# Reading a Three-Helix Binder on a Phospholipase D Family Protein

The target is a phospholipase D family protein from Enterobacterales, possibly one domain of a longer chain. Members of this family typically act on phosphodiester bonds.

Target sequence: MFNNKTILTLSLLAILNASPAYALSLSDIVDSAKQALTKNSESDENQNSMESTSHSYNDAVGESRIAIGFSPEGSAQKAILDLINSAKKEIRLAAYSFTSPEVVKALIQAKHRGVDVKLVVDYKGNMGKSSIAAMNLIVNTGIPIRTIQKYAIHHDKFIIVDRVSVETGSFNYSRSANSRNSENAIVLYNMPQVASQFLSHWTSRWNDGTPWKSTY

The binder is a 70-residue minibinder built mainly from three helices.

Starting design: MTKEELKKEIEKIQQKIAKVSGIKDEDDKKDGIDFLAIAYIIDIDKASEKELKKYLKAIKKLLEKLKKEK

The predicted pose of the binder on its target:
Amino acid sequence: MFNNKTILTLSLLAILNASPAYALSLSDIVDSAKQALTKNSESDENQNSMESTSHSYNDAVGESRIAIGFSPEGSAQKAILDLINSAKKEIRLAAYSFTSPEVVKALIQAKHRGVDVKLVVDYKGNMGKSSIAAMNLIVNTGIPIRTIQKYAIHHDKFIIVDRVSVETGSFNYSRSANSRNSENAIVLYNMPQVASQFLSHWTSRWNDGTPWKSTY
Amino acid sequence: MTKEELKKEIEKIQQKIAKVSGIKDEDDKKDGIDFLAIAYIIDIDKASEKELKKYLKAIKKLLEKLKKEK
């Protein structure tokens, strides 16, 4: 009795987080992503002469600069999204709460641009419906995500982009961190010495993590 | 229908999907609705009339399926 009701209740929660829309749309997403990737590849081929000029930009370290944002004013999320959208080679994200549709969307778009994206997030802090939906969509897009339980709380919240830029601050990647909470975020652009220290820390936590499997 | 009328109808169907799915928390509803649009690869605010019509048709189909599985 309880096992059957528990299984049905968990199935409804899993259906929501891996709902028929997500299941039905996964085939549509893959097909649409194939069409978008084919279209982008055709555009890249048509702009191959432009790629030769952009090659030096991909390898160069730009000028150091700092962007700062706050919640609930909206500038913290803007600073975070601007950093993710600037990514050309790789993104490494560490999080506590990971529920934000805007951040998930930006990470998926980066993956579709060919950016190498990897995430490590707290296990216990992501067992809610929004977290499970976020993690399932991320892993089903082909972005590796790991959960970590080794620490009392994996309370890190930072993003490393292209091994040279870092976002850090109080902002959990959640709707409430953008719209209701008092938060801060700082982005350190083109500071490879700072980024390498965060990347070393990220790598340690990634190695302690367990791959998330979609509950679809 | 105009784009604004399509967006209103889409929101109506999205709310019904959340309700049938048993989501009660308002942030969970908003997140789930946003993830639904992301899963269908649509930005509702920037979408064309054609894209909105296609999405509306798809989520109406989804709502019908969810009602039958309830």

Every structure and every verdict on binding here is computed; nothing was measured.

In the starting model, the binder's second helix does most of the work. Its Asp27 and Asp31 form salt bridges with the target's Arg180 and Arg175, and Asp34 also pairs with Arg175. Asp28 and Asp31 hydrogen-bond to the target's Ser130. Further along, the binder's Phe35 packs against the target's Pro101, Val104, Ala133 and Ala134, while Ile38 rests on Pro101, Lys105 and Leu137. So an acidic stretch faces basic residues, and a greasy stretch follows it.

Each edit below is made on the working design, the best so far. An edit is carried forward only if the prediction favors it over that design.

## 1. Ile23 to Met

True or false: relative to the starting design, changing the binder's Ile23 to Met would favor binding to the target?

True, by prediction, and the edit is carried forward. Residue 23 sits in the loop before the second helix, where Ile has no steady contact with the target. Met packs on the target's Lys129. The pose shifts, and the binder's Ile41 gives up its packing on the target's Ile29. A likely reason for the gain is that Met's longer, more flexible chain can lie along the lysine.

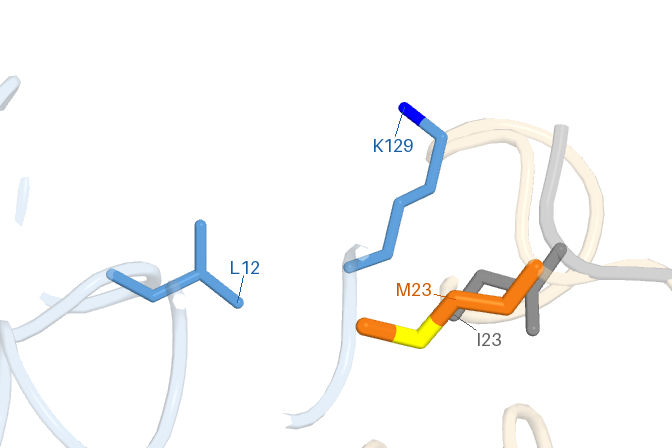
Ile23 to Met, with the old side chain gray, the new one orange and the target's Leu12 and Lys129 blue. These views use one predicted model apiece and draw its polar contacts as dashes; the discussion ignores those that don't recur across predictions.

## 2. Asp31 to Leu

How does the Asp31 to Leu variant bind the target compared with the working design, which now has Met23?

It is predicted to bind far more weakly, so Met23 goes on without it. Asp31, on the second helix, packs on the target's Pro101 and Ser130, hydrogen-bonds to Ser130 and forms a salt bridge with Arg175. With Leu, the model no longer settles on a reliable placement, so there are no new contacts to interpret. Leu has no charge to offer the arginine, which probably accounts for much of the loss.

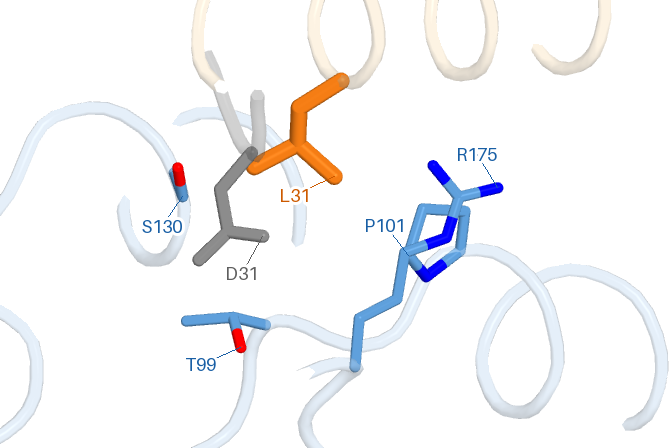
Asp31 to Leu, shown with the target's Thr99, Pro101, Ser130 and Arg175.

## 3. Asp28 to Lys

Suppose Asp28 of the working design becomes Lys. What happens to binding?

Binding is predicted to drop sharply, and the edit is set aside. Asp28 lies near the start of the second helix and hydrogen-bonds to the target's Ser130. The Lys variant has no dependable docked arrangement. The edit swaps a negative charge for a positive one on a helix that faces the target's Arg175 and Arg180, so repulsion is a reasonable inference.

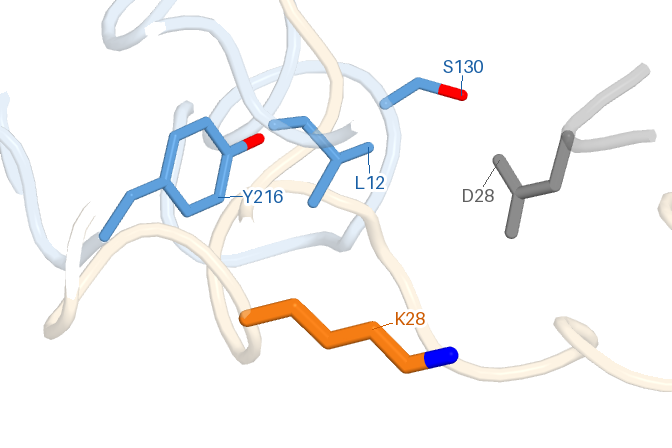
Asp28 to Lys, laid onto the earlier design's pose, with the target's Leu12, Ser130 and Tyr216.

## 4. Asp28 to Ser

What does the milder edit Asp28 to Ser do to the interaction with the target?

It loosens it greatly, according to the prediction, and the working design stays as it was. Ser is polar and can still hydrogen-bond, yet the model again finds no trustworthy pose, and the contact between Asp28 and the target's Ser130 cannot be counted on. Ser is shorter than Asp and uncharged. Either difference could matter, and this edit does not separate them.

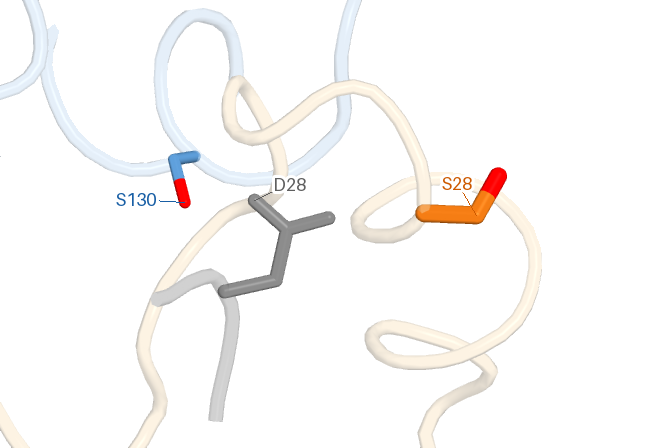
Asp28 to Ser, laid onto the earlier design's pose, with the target's Ser130.

## 5. Phe35 to Lys

Would Phe35 to Lys strengthen how the binder grips the target?

No; the grip is predicted to weaken severely, and Phe35 remains. This residue sits midway along the second helix. In the working design its ring packs on the target's Pro101, Val104, Ala133, Ala134 and Leu137, a mostly nonpolar patch. With Lys there, the model cannot place the binder reliably. A charged side chain is a poor replacement for an aromatic ring in such surroundings, which is the probable cause.

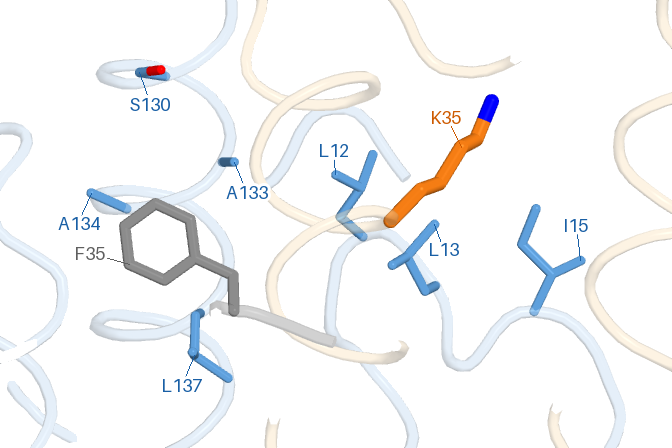
Phe35 to Lys, laid onto the earlier design's pose, with target residues including Ile15, Ser130, Ala133, Ala134 and Leu137.

## 6. Lys30 to Tyr

Compare the Lys30 to Tyr variant with the working design: which binds the target more tightly?

The working design does, by a wide predicted margin, so Lys30 is kept. Lys30, on the second helix, packs on the target's Arg175, even though both side chains are positively charged. The Tyr variant yields no pose worth trusting. Tyr can often stack on arginine, so its failure is not obvious from chemistry alone, and the contacts do not explain it.

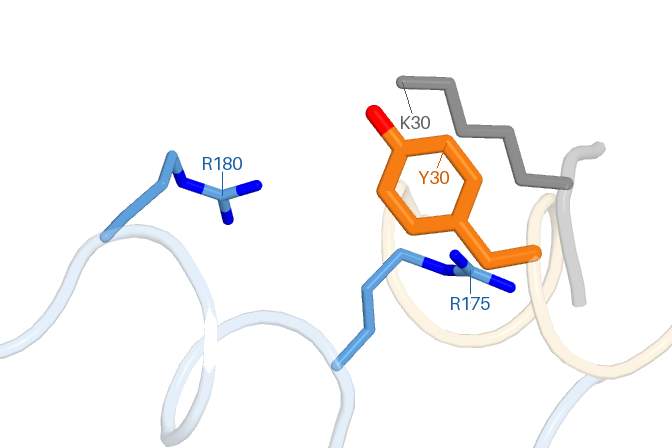
Lys30 to Tyr, laid onto the earlier design's pose, with the target's Arg175 and Arg180.

## 7. Ile42 to Gly

True or false: relative to the working design, Ile42 to Gly would favor binding to the target?

True, the prediction says, and Gly42 joins Met23 in the working design. Residue 42 is in the loop after the second helix. Ile has no lasting contact with the target there, and Gly only grazes the target's Lys105. The binder also adopts a different pose. So little contact at this position cannot account for the gain. Glycine's flexibility may let the loop settle differently, but that is only an inference.

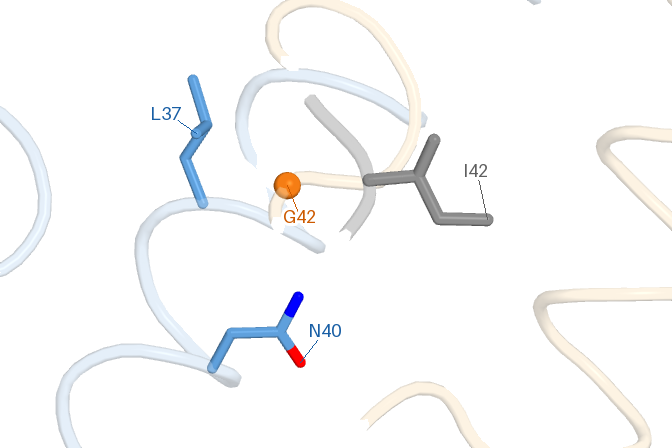
Ile42 to Gly, with the old binder laid onto the new pose and the target's Leu37 and Asn40 drawn.

## 8. Ile33 to Arg

How does the Ile33 to Arg variant compare with the working design in binding the target?

It is predicted to bind more weakly, and Ile33 stays. This second-helix residue lightly brushes the target's Leu16. Arg loses even that touch and finds no steady partner, while the pose shifts. A charged side chain has little to gain beside a leucine, which may contribute, although the original contact was slight.

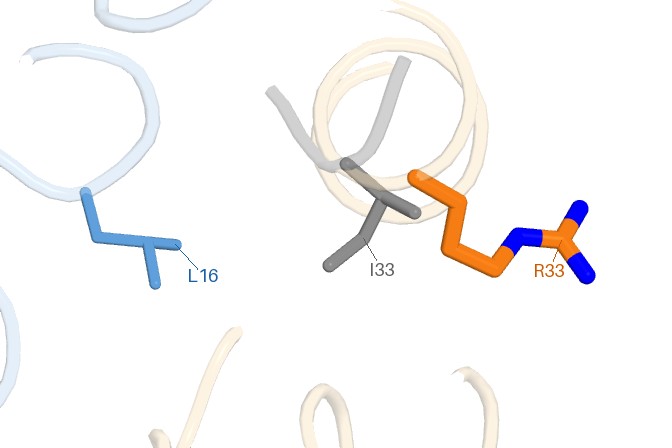
Ile33 to Arg, shown with the target's Leu16.

## 9. Asp31 to Leu, again

The working design now has both Met23 and Gly42. If Asp31 is changed to Leu in this new setting, what happens to binding?

It falls steeply in the prediction, as it did before Gly42 was present, and Asp31 is retained. Asp31 still packs on the target's Pro101 and Ser130, hydrogen-bonds to Ser130 and pairs with Arg175. Leu again leaves the model without a convincing pose. The repeat suggests that the need for Asp here does not depend on the residue at position 42.

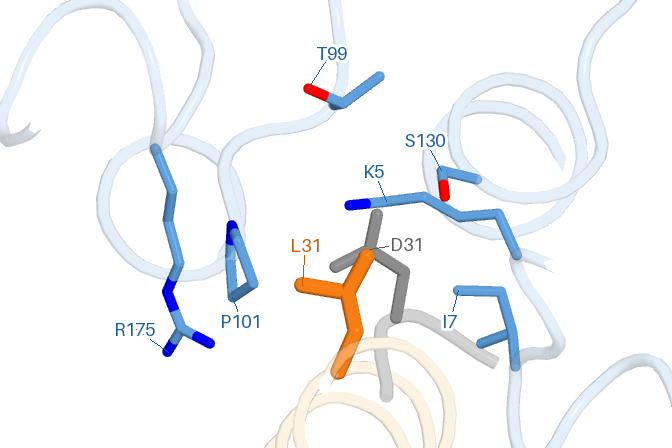
Asp31 to Leu in the later working design, with target residues including Thr99, Pro101, Ser130 and Arg175.

## 10. Ala39 to Val

What does Ala39 to Val do to the interaction with the target?

Nothing notable: predicted binding is about the same, and Ala39 stays. Near the end of the second helix, Ala39 packs on the target's Leu8, whereas Val packs on the target's Leu137. The pose shifts, and the binder's Met23 trades the target's Ile15 for Lys129. One small nonpolar contact replaces another, which fits the even result.

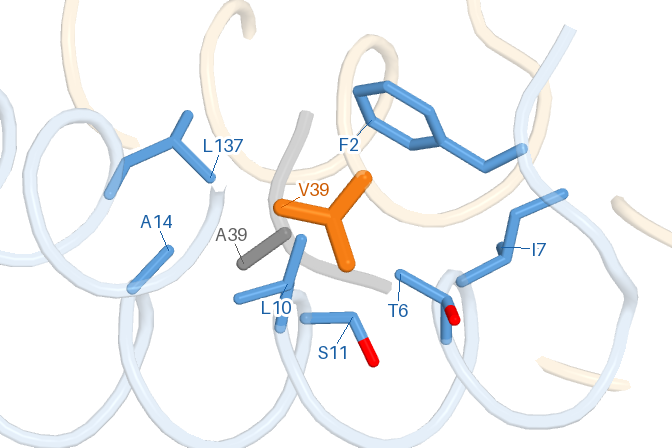
Ala39 to Val, shown with target residues including Ile7, Leu10, Ala14 and Leu137.

## 11. Ala39 to Leu

Would a larger side chain at the same position, Ala39 to Leu, strengthen the binder's grip?

No; the predicted grip stays roughly where it was, and Ala39 is kept once more. Leu packs on the target's Leu13 in place of Leu8. As with Val, the pose shifts and Met23 moves from the target's Ile15 to Lys129. The position seems to tolerate nonpolar side chains of several sizes, without rewarding the added bulk.

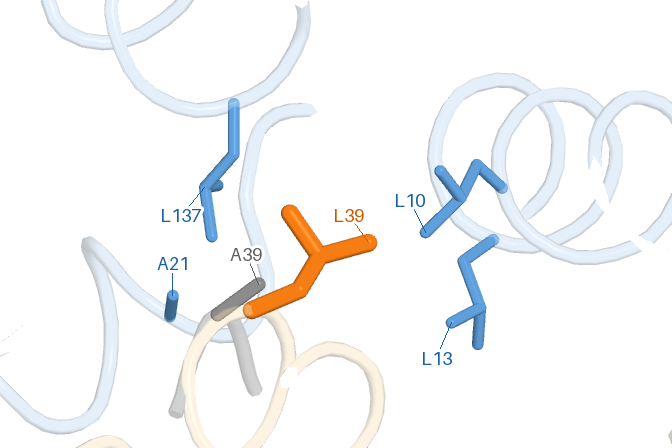
Ala39 to Leu, with the old binder laid onto the new pose and the target's Leu10, Leu13, Ala21 and Leu137 drawn.

## 12. Asp28 to Phe

Which is expected to bind the target more tightly, the Asp28 to Phe variant or the working design?

The working design, and the predicted gap is large, so Asp28 stays. Its hydrogen bond to the target's Ser130 is again what is at stake. Phe is bulky and cannot form that bond through its side chain, and the model offers no reliable pose for it. Lys, Ser and Phe differ widely in size and polarity, but none carries the negative charge of Asp.

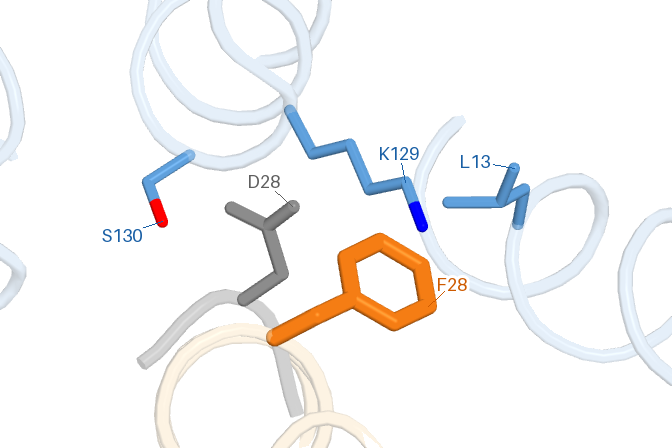
Asp28 to Phe, shown with the target's Leu13, Lys129 and Ser130.

## 13. Ile41 to Val

True or false: relative to the working design, Ile41 to Val would favor binding to the target?

True, as predicted, and Val41 is carried forward with Met23 and Gly42. Residue 41 is at the end of the second helix. Neither Ile nor Val holds a steady contact with the target, though the pose shifts. The edit trims only a little nonpolar bulk, and the contacts do not show why that helps.

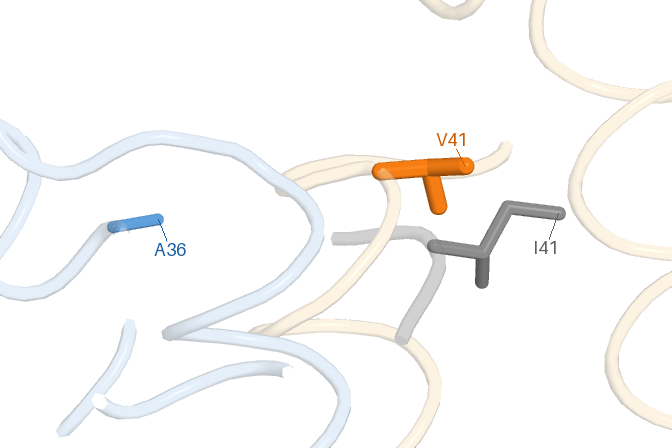
Ile41 to Val, shown with the target's Ala36.

## 14. Phe35 to Tyr

How does the Phe35 to Tyr variant bind the target compared with the working design?

More weakly, by prediction, so Phe35 holds its place. Tyr keeps the ring and its packing on the target's Pro101, Val104, Ala133 and Ala134. It also packs on Ser130, and its side chain hydrogen-bonds to the backbone of the target's Thr99. The pose shifts, however. The extra contacts do not bring a predicted gain, perhaps because the added hydroxyl suits this largely nonpolar patch less well.

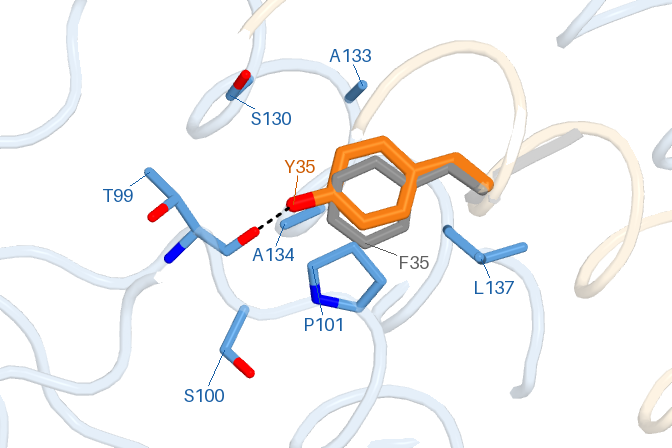
Phe35 to Tyr, with the old binder laid onto the new pose and target residues including Thr99, Pro101, Ser130 and Ala133 drawn.

## 15. Asp31 to Gln

Suppose Asp31 is replaced by Gln, which is polar but neutral. What happens to binding?

It decreases dramatically in the prediction, and Asp31 remains. Gln could in principle hydrogen-bond to the target's Ser130, but it cannot form the salt bridge with Arg175. No dependable pose emerges. Together with the Leu results, this points to the negative charge as the feature that matters, since polarity alone does not rescue the position.

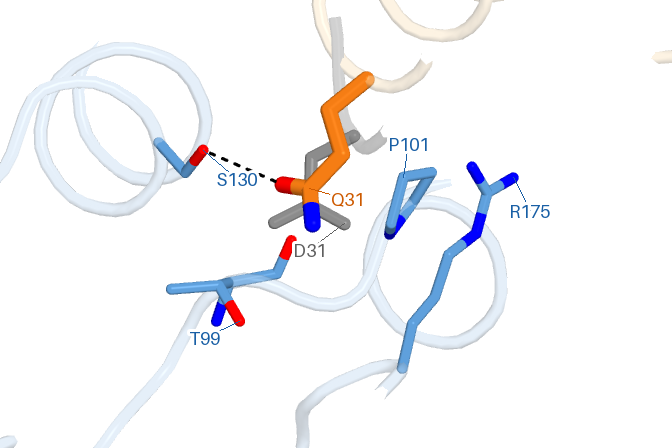
Asp31 to Gln, shown with the target's Thr99, Pro101, Ser130 and Arg175.

## 16. Leu36 to Phe

What does Leu36 to Phe do to the interaction with the target?

It loosens it, the model predicts, and Leu36 is kept. This second-helix Leu has no steady contact with the target. Phe gains one, packing on the target's Ile15, as the pose shifts. The new contact does not explain the poorer result; the larger ring may cost something elsewhere.

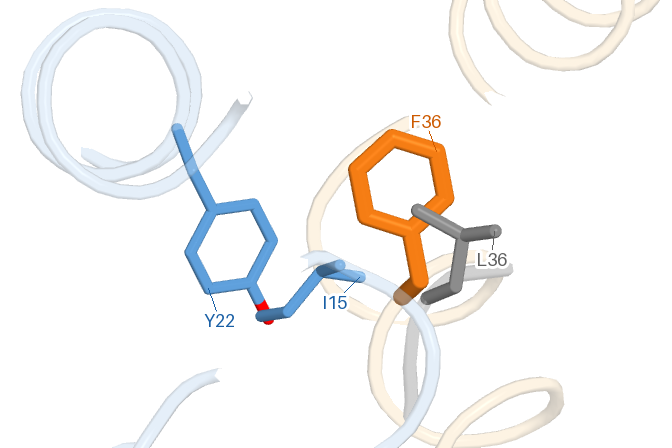
Leu36 to Phe, with the old binder laid onto the new pose and the target's Ile15 and Tyr22 drawn.

## 17. Ser21 to Leu

Would Ser21 to Leu strengthen how the binder grips the target?

No; a much weaker grip is predicted, and Ser21 stays. At the end of the first helix, Ser has no steady target contact, while Leu packs on the target's Leu16. The pose shifts and other contacts appear: the backbone of the binder's Lys30 hydrogen-bonds to the target's Arg175, Ala58 packs on the target's Ile29, and Leu62 on its Leu26. These gains do not explain the loss, and they show that more contacts need not mean better predicted binding.

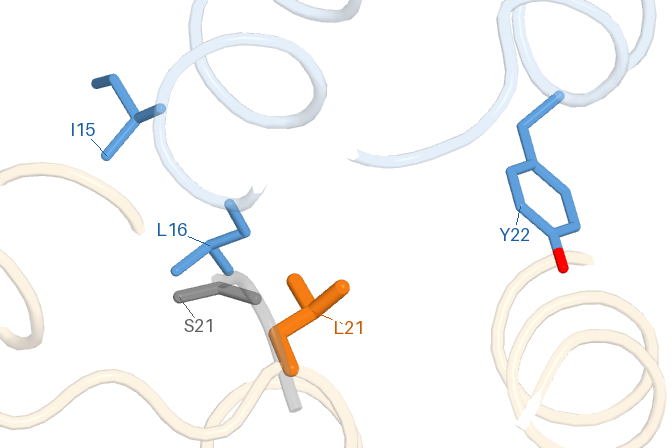
Ser21 to Leu, shown with the target's Ile15, Leu16 and Tyr22.

## 18. Leu66 to Trp

Compare the Leu66 to Trp variant with the working design: which binds the target more tightly?

The working design, by a large predicted margin, so Leu66 is retained. Residue 66 is on the third helix, and neither Leu nor Trp makes a steady contact with the target, although the pose shifts. The contacts therefore give no direct reason. Trp is far bulkier than Leu, so it may disturb the binder's own packing.

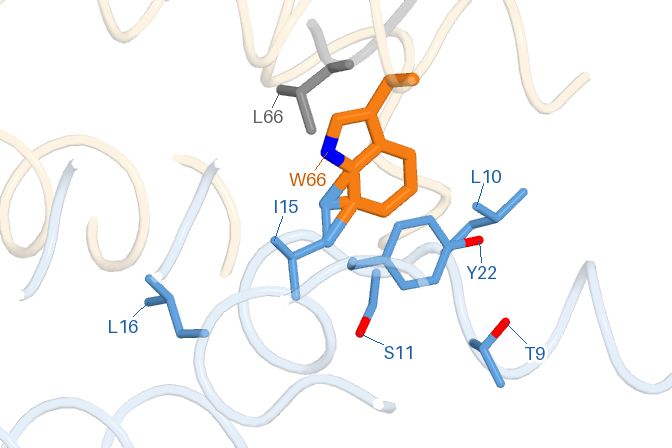
Leu66 to Trp, shown with target residues including Leu10, Ile15, Leu16 and Tyr22.

## The design that stands

The best design overall carries Met23, Gly42 and Val41, and it is predicted to bind far better than the starting design.

Final design: MTKEELKKEIEKIQQKIAKVSGMKDEDDKKDGIDFLAIAYVGDIDKASEKELKKYLKAIKKLLEKLKKEK

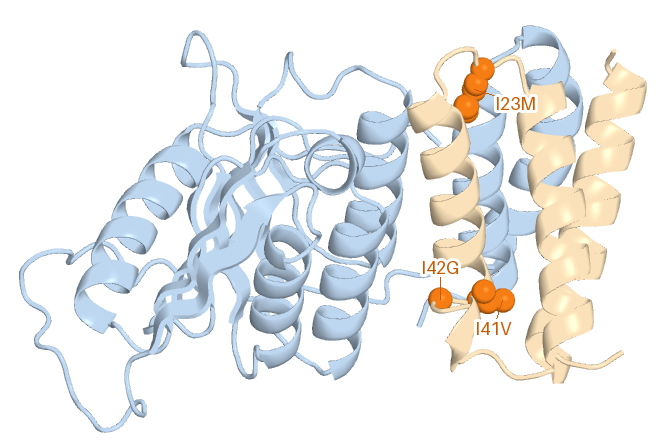
The whole final complex, with the target pale blue, the binder pale orange and the side chains that differ from the start shown as orange spheres.

## What this target wants from a binder

The predictions favor a helix with two faces of chemistry. At its acidic end, Asp27, Asp28, Asp31 and Asp34 meet the target's Arg180, Ser130 and Arg175. Asp31 is best left acidic, since neither Leu nor Gln replaces it. Asp28 also appears to need Asp, as Lys, Ser and Phe all fare far worse. Asp27 and Asp34 make similar contacts but were never varied, so their importance is inferred. Lys30 is best kept over Tyr, for reasons that remain unclear.

Further along, position 35 wants a plain aromatic ring against the target's Pro101, Val104, Ala133 and Ala134. A hydroxyl costs something there, and a positive charge costs much more. Ile38 extends this nonpolar contact, though it too was not tested. Position 39 accepts Ala, Val or Leu about equally.

Around this core, the predictions favor Met at 23, Gly at 42 and Val at 41, each a gain when added in turn. Only Met23 comes with a clear new contact, on the target's Lys129. The edits to avoid are those that remove acidity opposite the arginines, put charge into the greasy patch, or add bulk at positions 21, 36 and 66. A new contact is not a sufficient reason to accept an edit.